Target, a sterol carrier protein from Bacillales: MTVKETIMTVVDKMNKDPEGIQGMNTVYQFDIYGVGNHQLHLKNDSAEYLEEEASEANCIIQMSEENFVKLLEGNLNPTTAFMTGKLKVKGDLSLAIKLQNLLDRYR

Starting design, an 89-residue minibinder: NHVILSKAQKRRLKRRIRRKLRQDLREMHQDVPNMAQLLRDLLASGDLSEEEKETVRENYRIFLVVNKKDIKQYKRTAREQLAAVDANQ

The site is a largely hydrophobic patch on the target, with Thr79, Phe82, Met83 and Thr84 in one helical stretch, Leu93 and Ile97 in another, and Asp92 in the loop between them. The binder meets it with two helices, and side chains from both gather around Met83. Every structure and binding effect described here is inferred by computation, not observed. Each mutant is made from the best design so far, called the baseline, and compared with it.

## Mutant 1: p.Tyr60Leu

Tyr60, on the binder's second helix, rests against target Met83. As a result of p.Tyr60Leu, a great deal of predicted affinity is lost. The mutant has no reliable modelled pose, so there are no new contacts to read. Leucine is still hydrophobic, which suggests that the position needs the size or flat face of an aromatic ring.

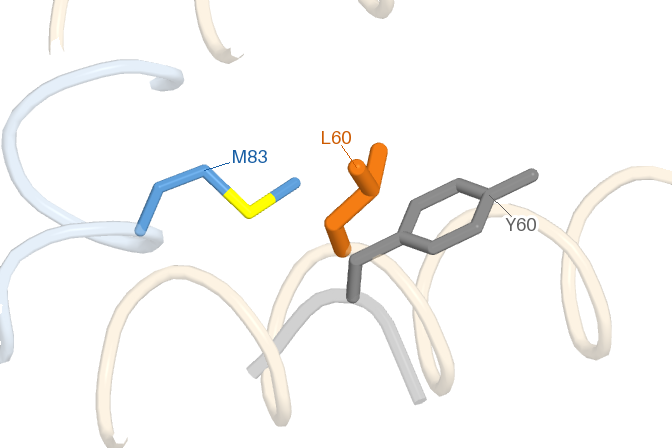
The p.Tyr60Leu change beside target Met83, with the old side chain in gray, the new one in orange and the target in blue. Here and below, any dashes link polar atoms that lie close in one sampled model; the text goes by what most predictions agree on, which may be fewer bonds.

## Mutant 2: p.Thr55Trp

Binder Thr55, on helix 2, only grazes target Met83, Thr84 and Gly85. The p.Thr55Trp mutant is expected to bind far less avidly than the baseline. No convincing complex emerges, plausibly because an indole is too bulky for this edge of the interface.

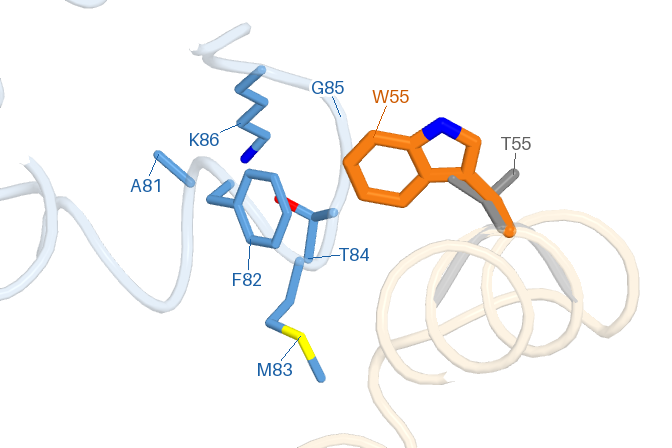
The p.Thr55Trp mutant laid onto the earlier pose, near target Met83, Thr84 and Gly85.

## Mutant 3: p.Asn59Val

Asn59, on binder helix 2, lies against target Phe82 and Met83 and hydrogen bonds to their backbone. Relative to the baseline, p.Asn59Val is predicted to strongly disfavor complex formation. The binder can no longer be placed with confidence. A valine side chain cannot form hydrogen bonds, so the change probably removes an anchor.

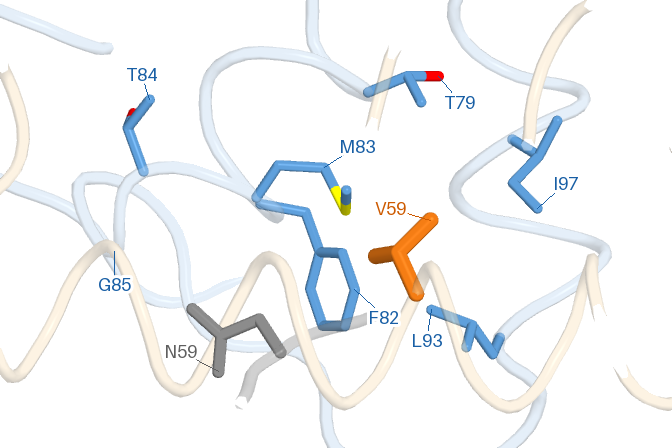
The p.Asn59Val mutant overlaid on the earlier pose, with target Phe82, Met83 and their surroundings.

## Mutant 4: p.Leu38Met

On binder helix 1, Leu38 contacts target Thr79 and Met83. Should p.Leu38Met be adopted, the target is expected to be held much more weakly. The modelling settles on no clear arrangement. Although the swap looks conservative, methionine is unbranched and more flexible, and may not reproduce leucine's fit.

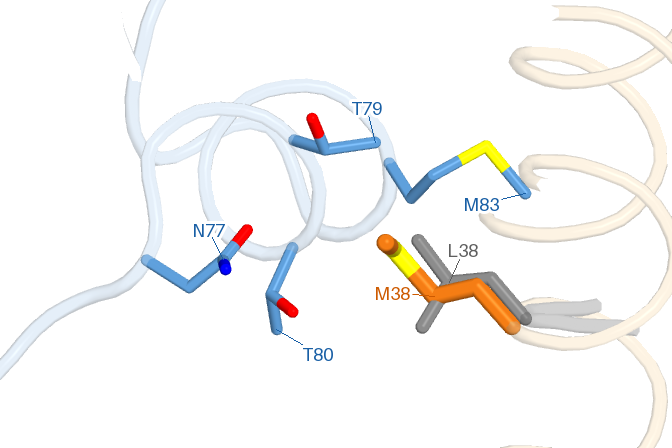
The p.Leu38Met mutant placed on the earlier pose, by target Thr79, Thr80 and Met83.

## Mutant 5: p.Tyr74Lys

Binder Tyr74 sits farther along helix 2 and has no lasting contact with the target. Carrying p.Tyr74Lys, the design is predicted to be a stronger binder, and it becomes the baseline. Lys74 forms a salt bridge with target Asp92. A positive charge may ease the repulsion between that aspartate and binder Asp70, though simply removing the tyrosine could also be what helps.

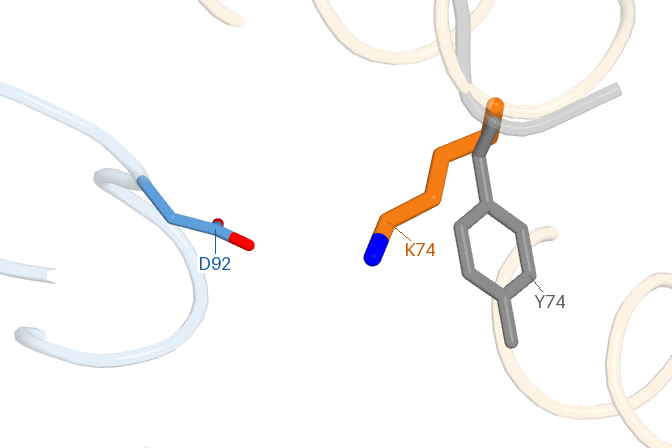
The p.Tyr74Lys change, shown with target Asp92.

## Mutant 6: p.Leu38Phe

With Lys74 in place, this change puts a ring where binder Leu38 meets target Thr79 and Met83. If p.Leu38Phe is engineered in, the target is predicted to find the binder a far looser partner. No trustworthy pose results. Since both a flexible chain and an aromatic ring fare badly here, shape seems to matter beyond hydrophobicity alone.

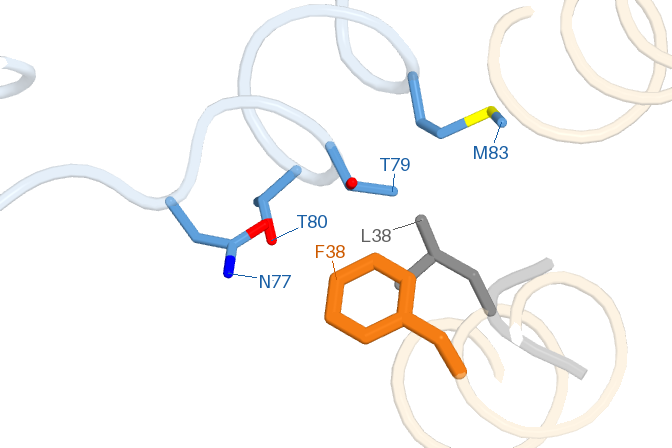
The p.Leu38Phe change among target Asn77, Thr79, Thr80 and Met83.

## Mutant 7: p.Tyr60Leu

Leucine again replaces binder Tyr60, the ring against target Met83, now in the Lys74 background. The change brings a large loss of computed affinity. The complex is once more poorly defined, so the benefit at position 74 apparently cannot make up for the missing ring.

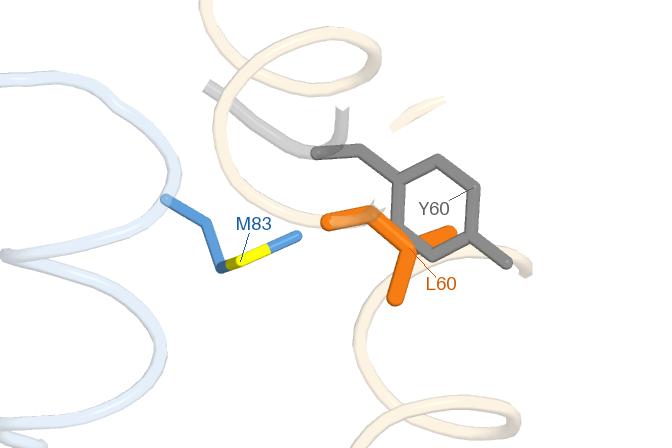
The p.Tyr60Leu change next to target Met83.

## Mutant 8: p.Leu42Glu

Leu42, on binder helix 1, covers target Met83 and Thr84 in the baseline. The p.Leu42Glu mutant is predicted to bind much less avidly. It yields no dependable bound structure. The likely problem is the cost of stripping water from a carboxylate beside a methionine, which offers no compensating charge.

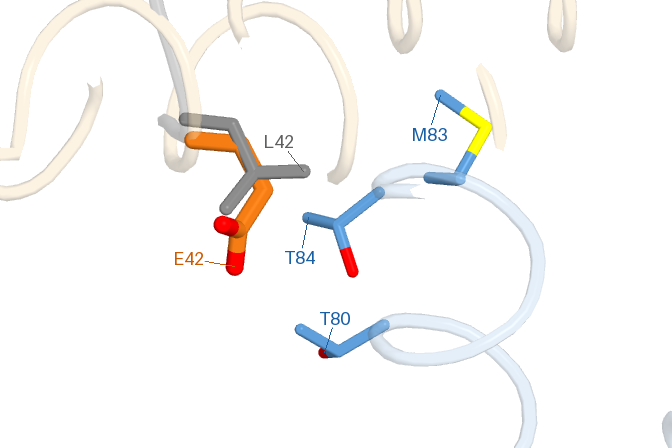
The p.Leu42Glu mutant superimposed on the earlier pose, with target Thr80, Met83 and Thr84.

## Mutant 9: p.Asn59Lys

Here a long, charged side chain replaces binder Asn59, which hydrogen bonds to the backbone of target Phe82 and Met83. Compared with the baseline, p.Asn59Lys heavily disfavors the complex in the modelling. Lys59 still touches both residues, but the hydrogen bonds are gone, and binder Met35 trades its contact with target Phe82 for one with Ile97. Contact alone appears to be no substitute for the amide's bonds.

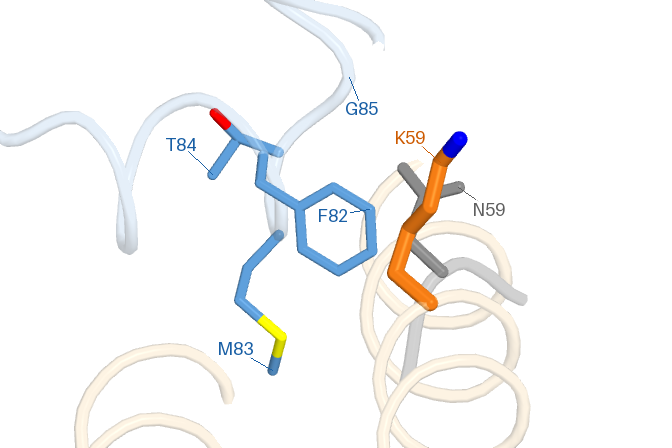
The p.Asn59Lys change alongside target Phe82, Met83, Thr84 and Gly85.

## Mutant 10: p.Asn59Leu

Leucine is close in size and branching to binder Asn59, whose amide meets the target backbone at Phe82 and Met83. Should p.Asn59Leu be adopted, the predicted hold on the target becomes far weaker. The mutant finds no well-defined position. Roughly keeping the shape while removing the polarity points again to hydrogen bonding as the likely requirement.

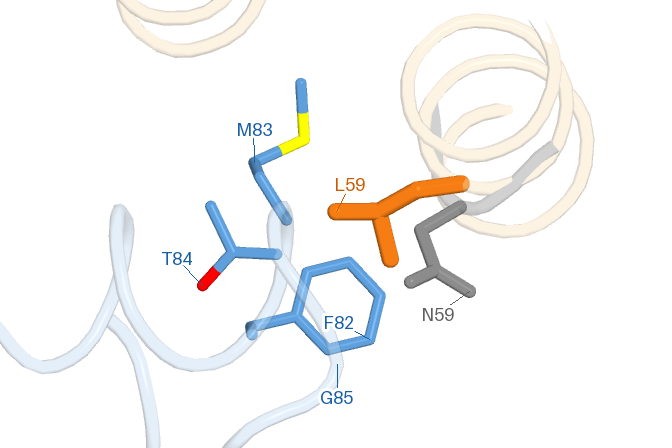
The p.Asn59Leu mutant laid onto the earlier pose, by target Phe82 through Gly85.

## Mutant 11: p.Tyr60Trp

This change enlarges the ring of binder Tyr60, which leans on target Met83. Carrying p.Tyr60Trp, the design is expected to bind about as well as the baseline, and tyrosine stays. Trp60 only brushes Met83, yet it is tolerated where leucine is not. Perhaps a large aromatic matters partly for supporting the binder's own helices.

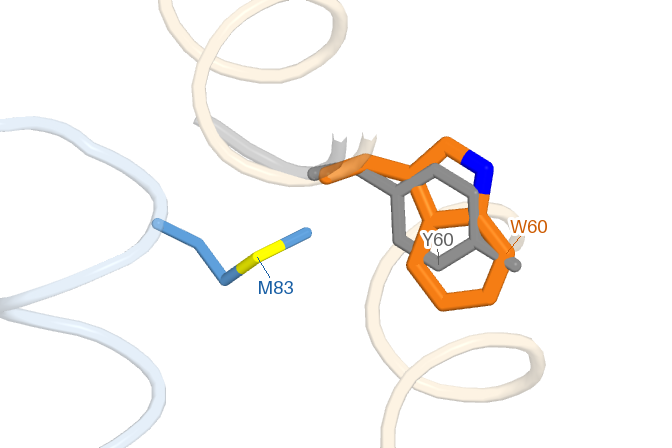
The p.Tyr60Trp change, shown with target Met83.

## Mutant 12: p.Val66Asn

Binder Val66, on helix 2, makes a hydrophobic contact with target Leu93. With p.Val66Asn engineered in, the target is predicted to find a tighter partner, so Asn66 joins Lys74 in the baseline. The asparagine keeps the Leu93 contact, and binder Asp70 gains a hydrogen bond to that residue's backbone. A polar side chain may suit this spot because target backbone is accessible nearby, although its own contacts do not explain the gain.

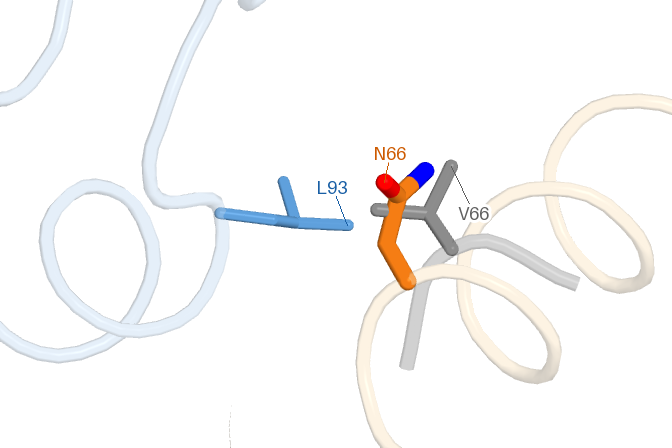
The p.Val66Asn change beside target Leu93.

## Mutant 13: p.Asp47Glu

Asp47 lies in a binder loop and makes no consistent target contact. As a result of p.Asp47Glu, predicted affinity is essentially neither gained nor lost, and the baseline stands. Glu47 does not engage the target either. The bond from binder Asp70 to the backbone of target Leu93 disappears in this model, which suggests that it contributes little.

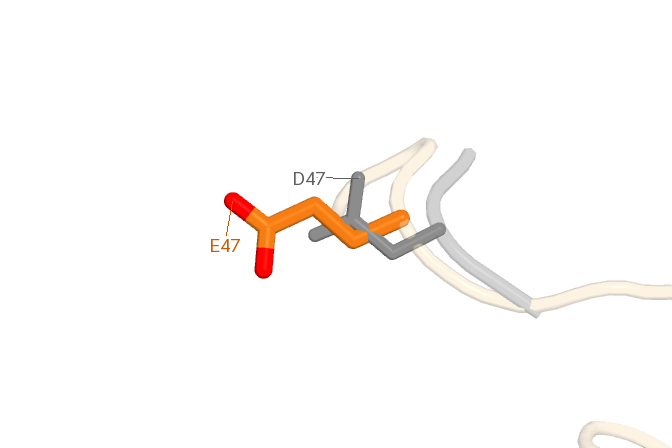
The p.Asp47Glu change, with no target residue near enough to be drawn.

## Mutant 14: p.Asn59Val

Valine returns at binder position 59, now alongside Asn66 and Lys74, replacing the amide bonded to target Phe82 and Met83. Relative to the baseline, p.Asn59Val is computed to disfavor complex formation sharply. No credible pose is found, so the gains farther along helix 2 do not seem to make Asn59 dispensable.

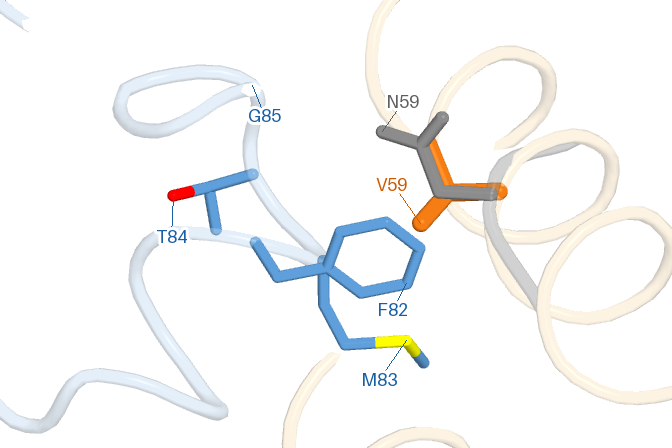
The p.Asn59Val mutant overlaid on the earlier pose, near target Phe82, Met83, Thr84 and Gly85.

## Mutant 15: p.Asp24Glu

Binder Asp24, on helix 1, has no stable partner on the target. Should p.Asp24Glu be adopted, the target is expected to be held about equally tightly, and the change is not kept. Glu24 finds no partner either, so extending the same charge by a methylene presumably leaves the interface as it is.

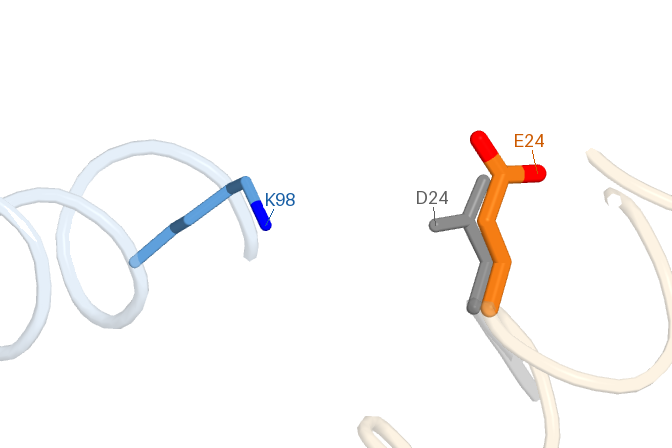
The p.Asp24Glu change, shown with target Lys98.

## Mutant 16: p.Leu42Phe

A larger hydrophobic residue replaces binder Leu42 over target Met83 and Thr84. Carrying p.Leu42Phe, the design is a weaker binder than the baseline in the prediction. Phe42 keeps both contacts and also reaches target Thr80, but touching more need not mean fitting better. The penalty is milder than with glutamate, consistent with a nonpolar position that prefers leucine's size.

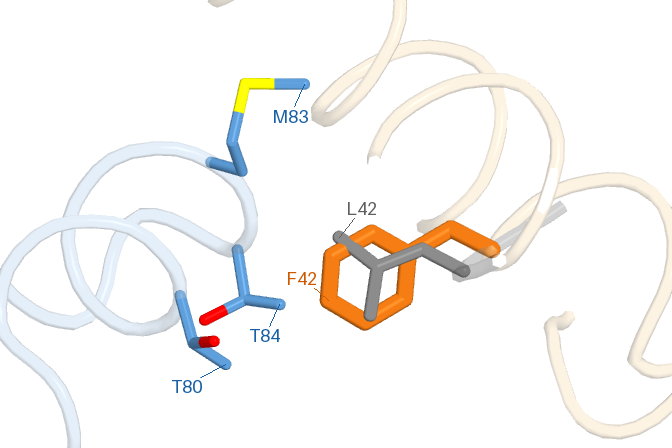
The p.Leu42Phe change by target Thr80, Met83 and Thr84.

## Mutant 17: p.Thr55Ile

Binder Thr55 skims target Met83, Thr84 and Gly85, and isoleucine keeps its branching while dropping the hydroxyl. If p.Thr55Ile is introduced, the target is predicted to find much the same partner, so threonine remains. Ile55 makes the same glancing contacts. This rim position seems to accept a modest side chain, polar or not, but not tryptophan's bulk.

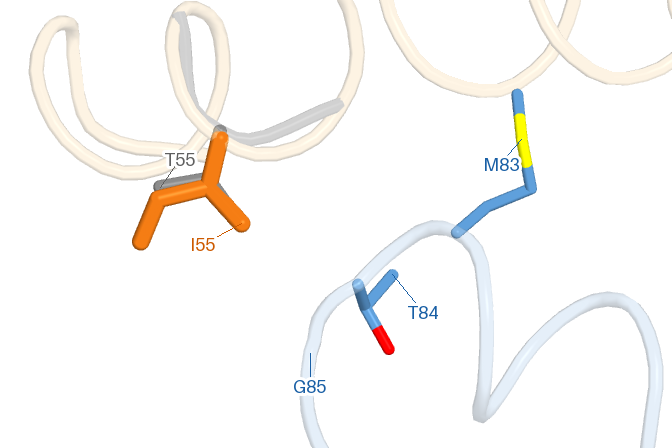
The p.Thr55Ile change next to target Met83, Thr84 and Gly85.

## Mutant 18: p.Lys74Thr

Binder Lys74 forms the salt bridge with target Asp92. With p.Lys74Thr, computed affinity stays about level, and lysine is retained. Thr74 has no persistent target contact; meanwhile, binder Asp70 gains a hydrogen bond to the backbone of target Ser94, and binder Met35 loses touch with target Phe82. Either the new bond offsets the losses, or the earlier gain owes more to removing tyrosine than to adding a charge.

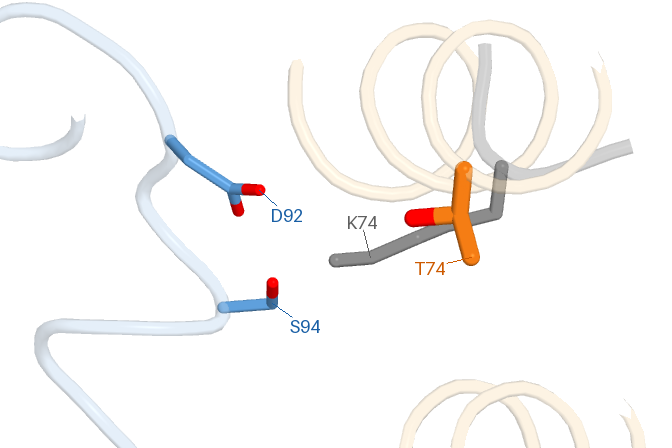
The p.Lys74Thr change with target Asp92 and Ser94.

## Mutant 19: p.Asp70Gln

Binder Asp70, on helix 2, hydrogen bonds to the backbone of target Leu93 and sits near the like charge of target Asp92. The p.Asp70Gln mutant is expected to bind more avidly than the baseline, and it is carried forward. Gln70 lies against Asp92, while binder Asn66 now hydrogen bonds to the backbone of target Gly91 and Leu93. Removing the repulsion probably lets this part of the helix settle against the target loop.

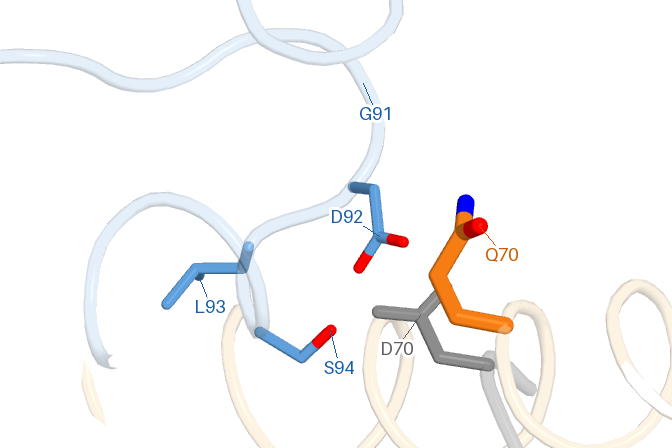
The p.Asp70Gln change among target Gly91, Asp92, Leu93 and Ser94.

## The resulting design and the target's preferences

The best design carries p.Val66Asn + p.Asp70Gln + p.Tyr74Lys. It is predicted to bind far better than the starting design, and its interface is modelled with confidence.

Final sequence: NHVILSKAQKRRLKRRIRRKLRQDLREMHQDVPNMAQLLRDLLASGDLSEEEKETVRENYRIFLVNNKKQIKQKKRTAREQLAAVDANQ

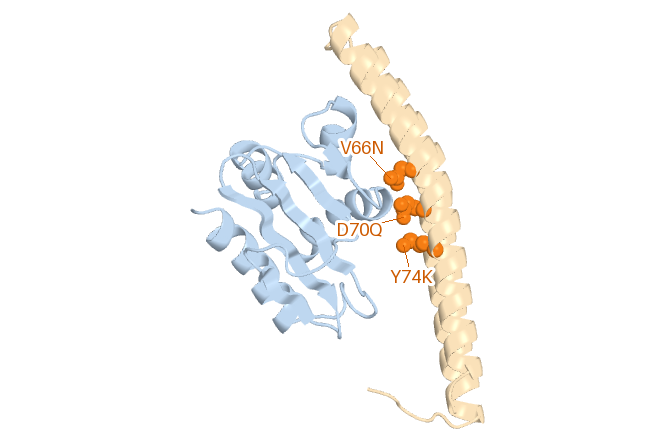
The whole final complex, with the target in pale blue, the binder in pale orange and the side chains that differ from the start as orange spheres.

The predictions favor a close-fitting hydrophobic cradle around target Met83, built from binder Met35, Leu38, Leu39, Leu42, Val56 and Tyr60. Among the residues tried, they prefer leucine at 38 and 42, a large aromatic at 60, and asparagine at 59 to bond with the backbone of target Phe82 and Met83. Binder Phe63 covers target Leu93 and Ile97, and binder Glu27 pairs with target Lys98, though no mutant tests either.

The predicted gains all come where helix 2 faces target Gly91, Asp92 and Leu93. There the models favor neutral amides at binder positions 66 and 70, with lysine or threonine doing about equally well at 74. What they argue against is a negative charge at 70, a charge or a ring at 42, reshaping Leu38, a very bulky residue at 55, and giving up either the ring at 60 or the hydrogen bonds of Asn59.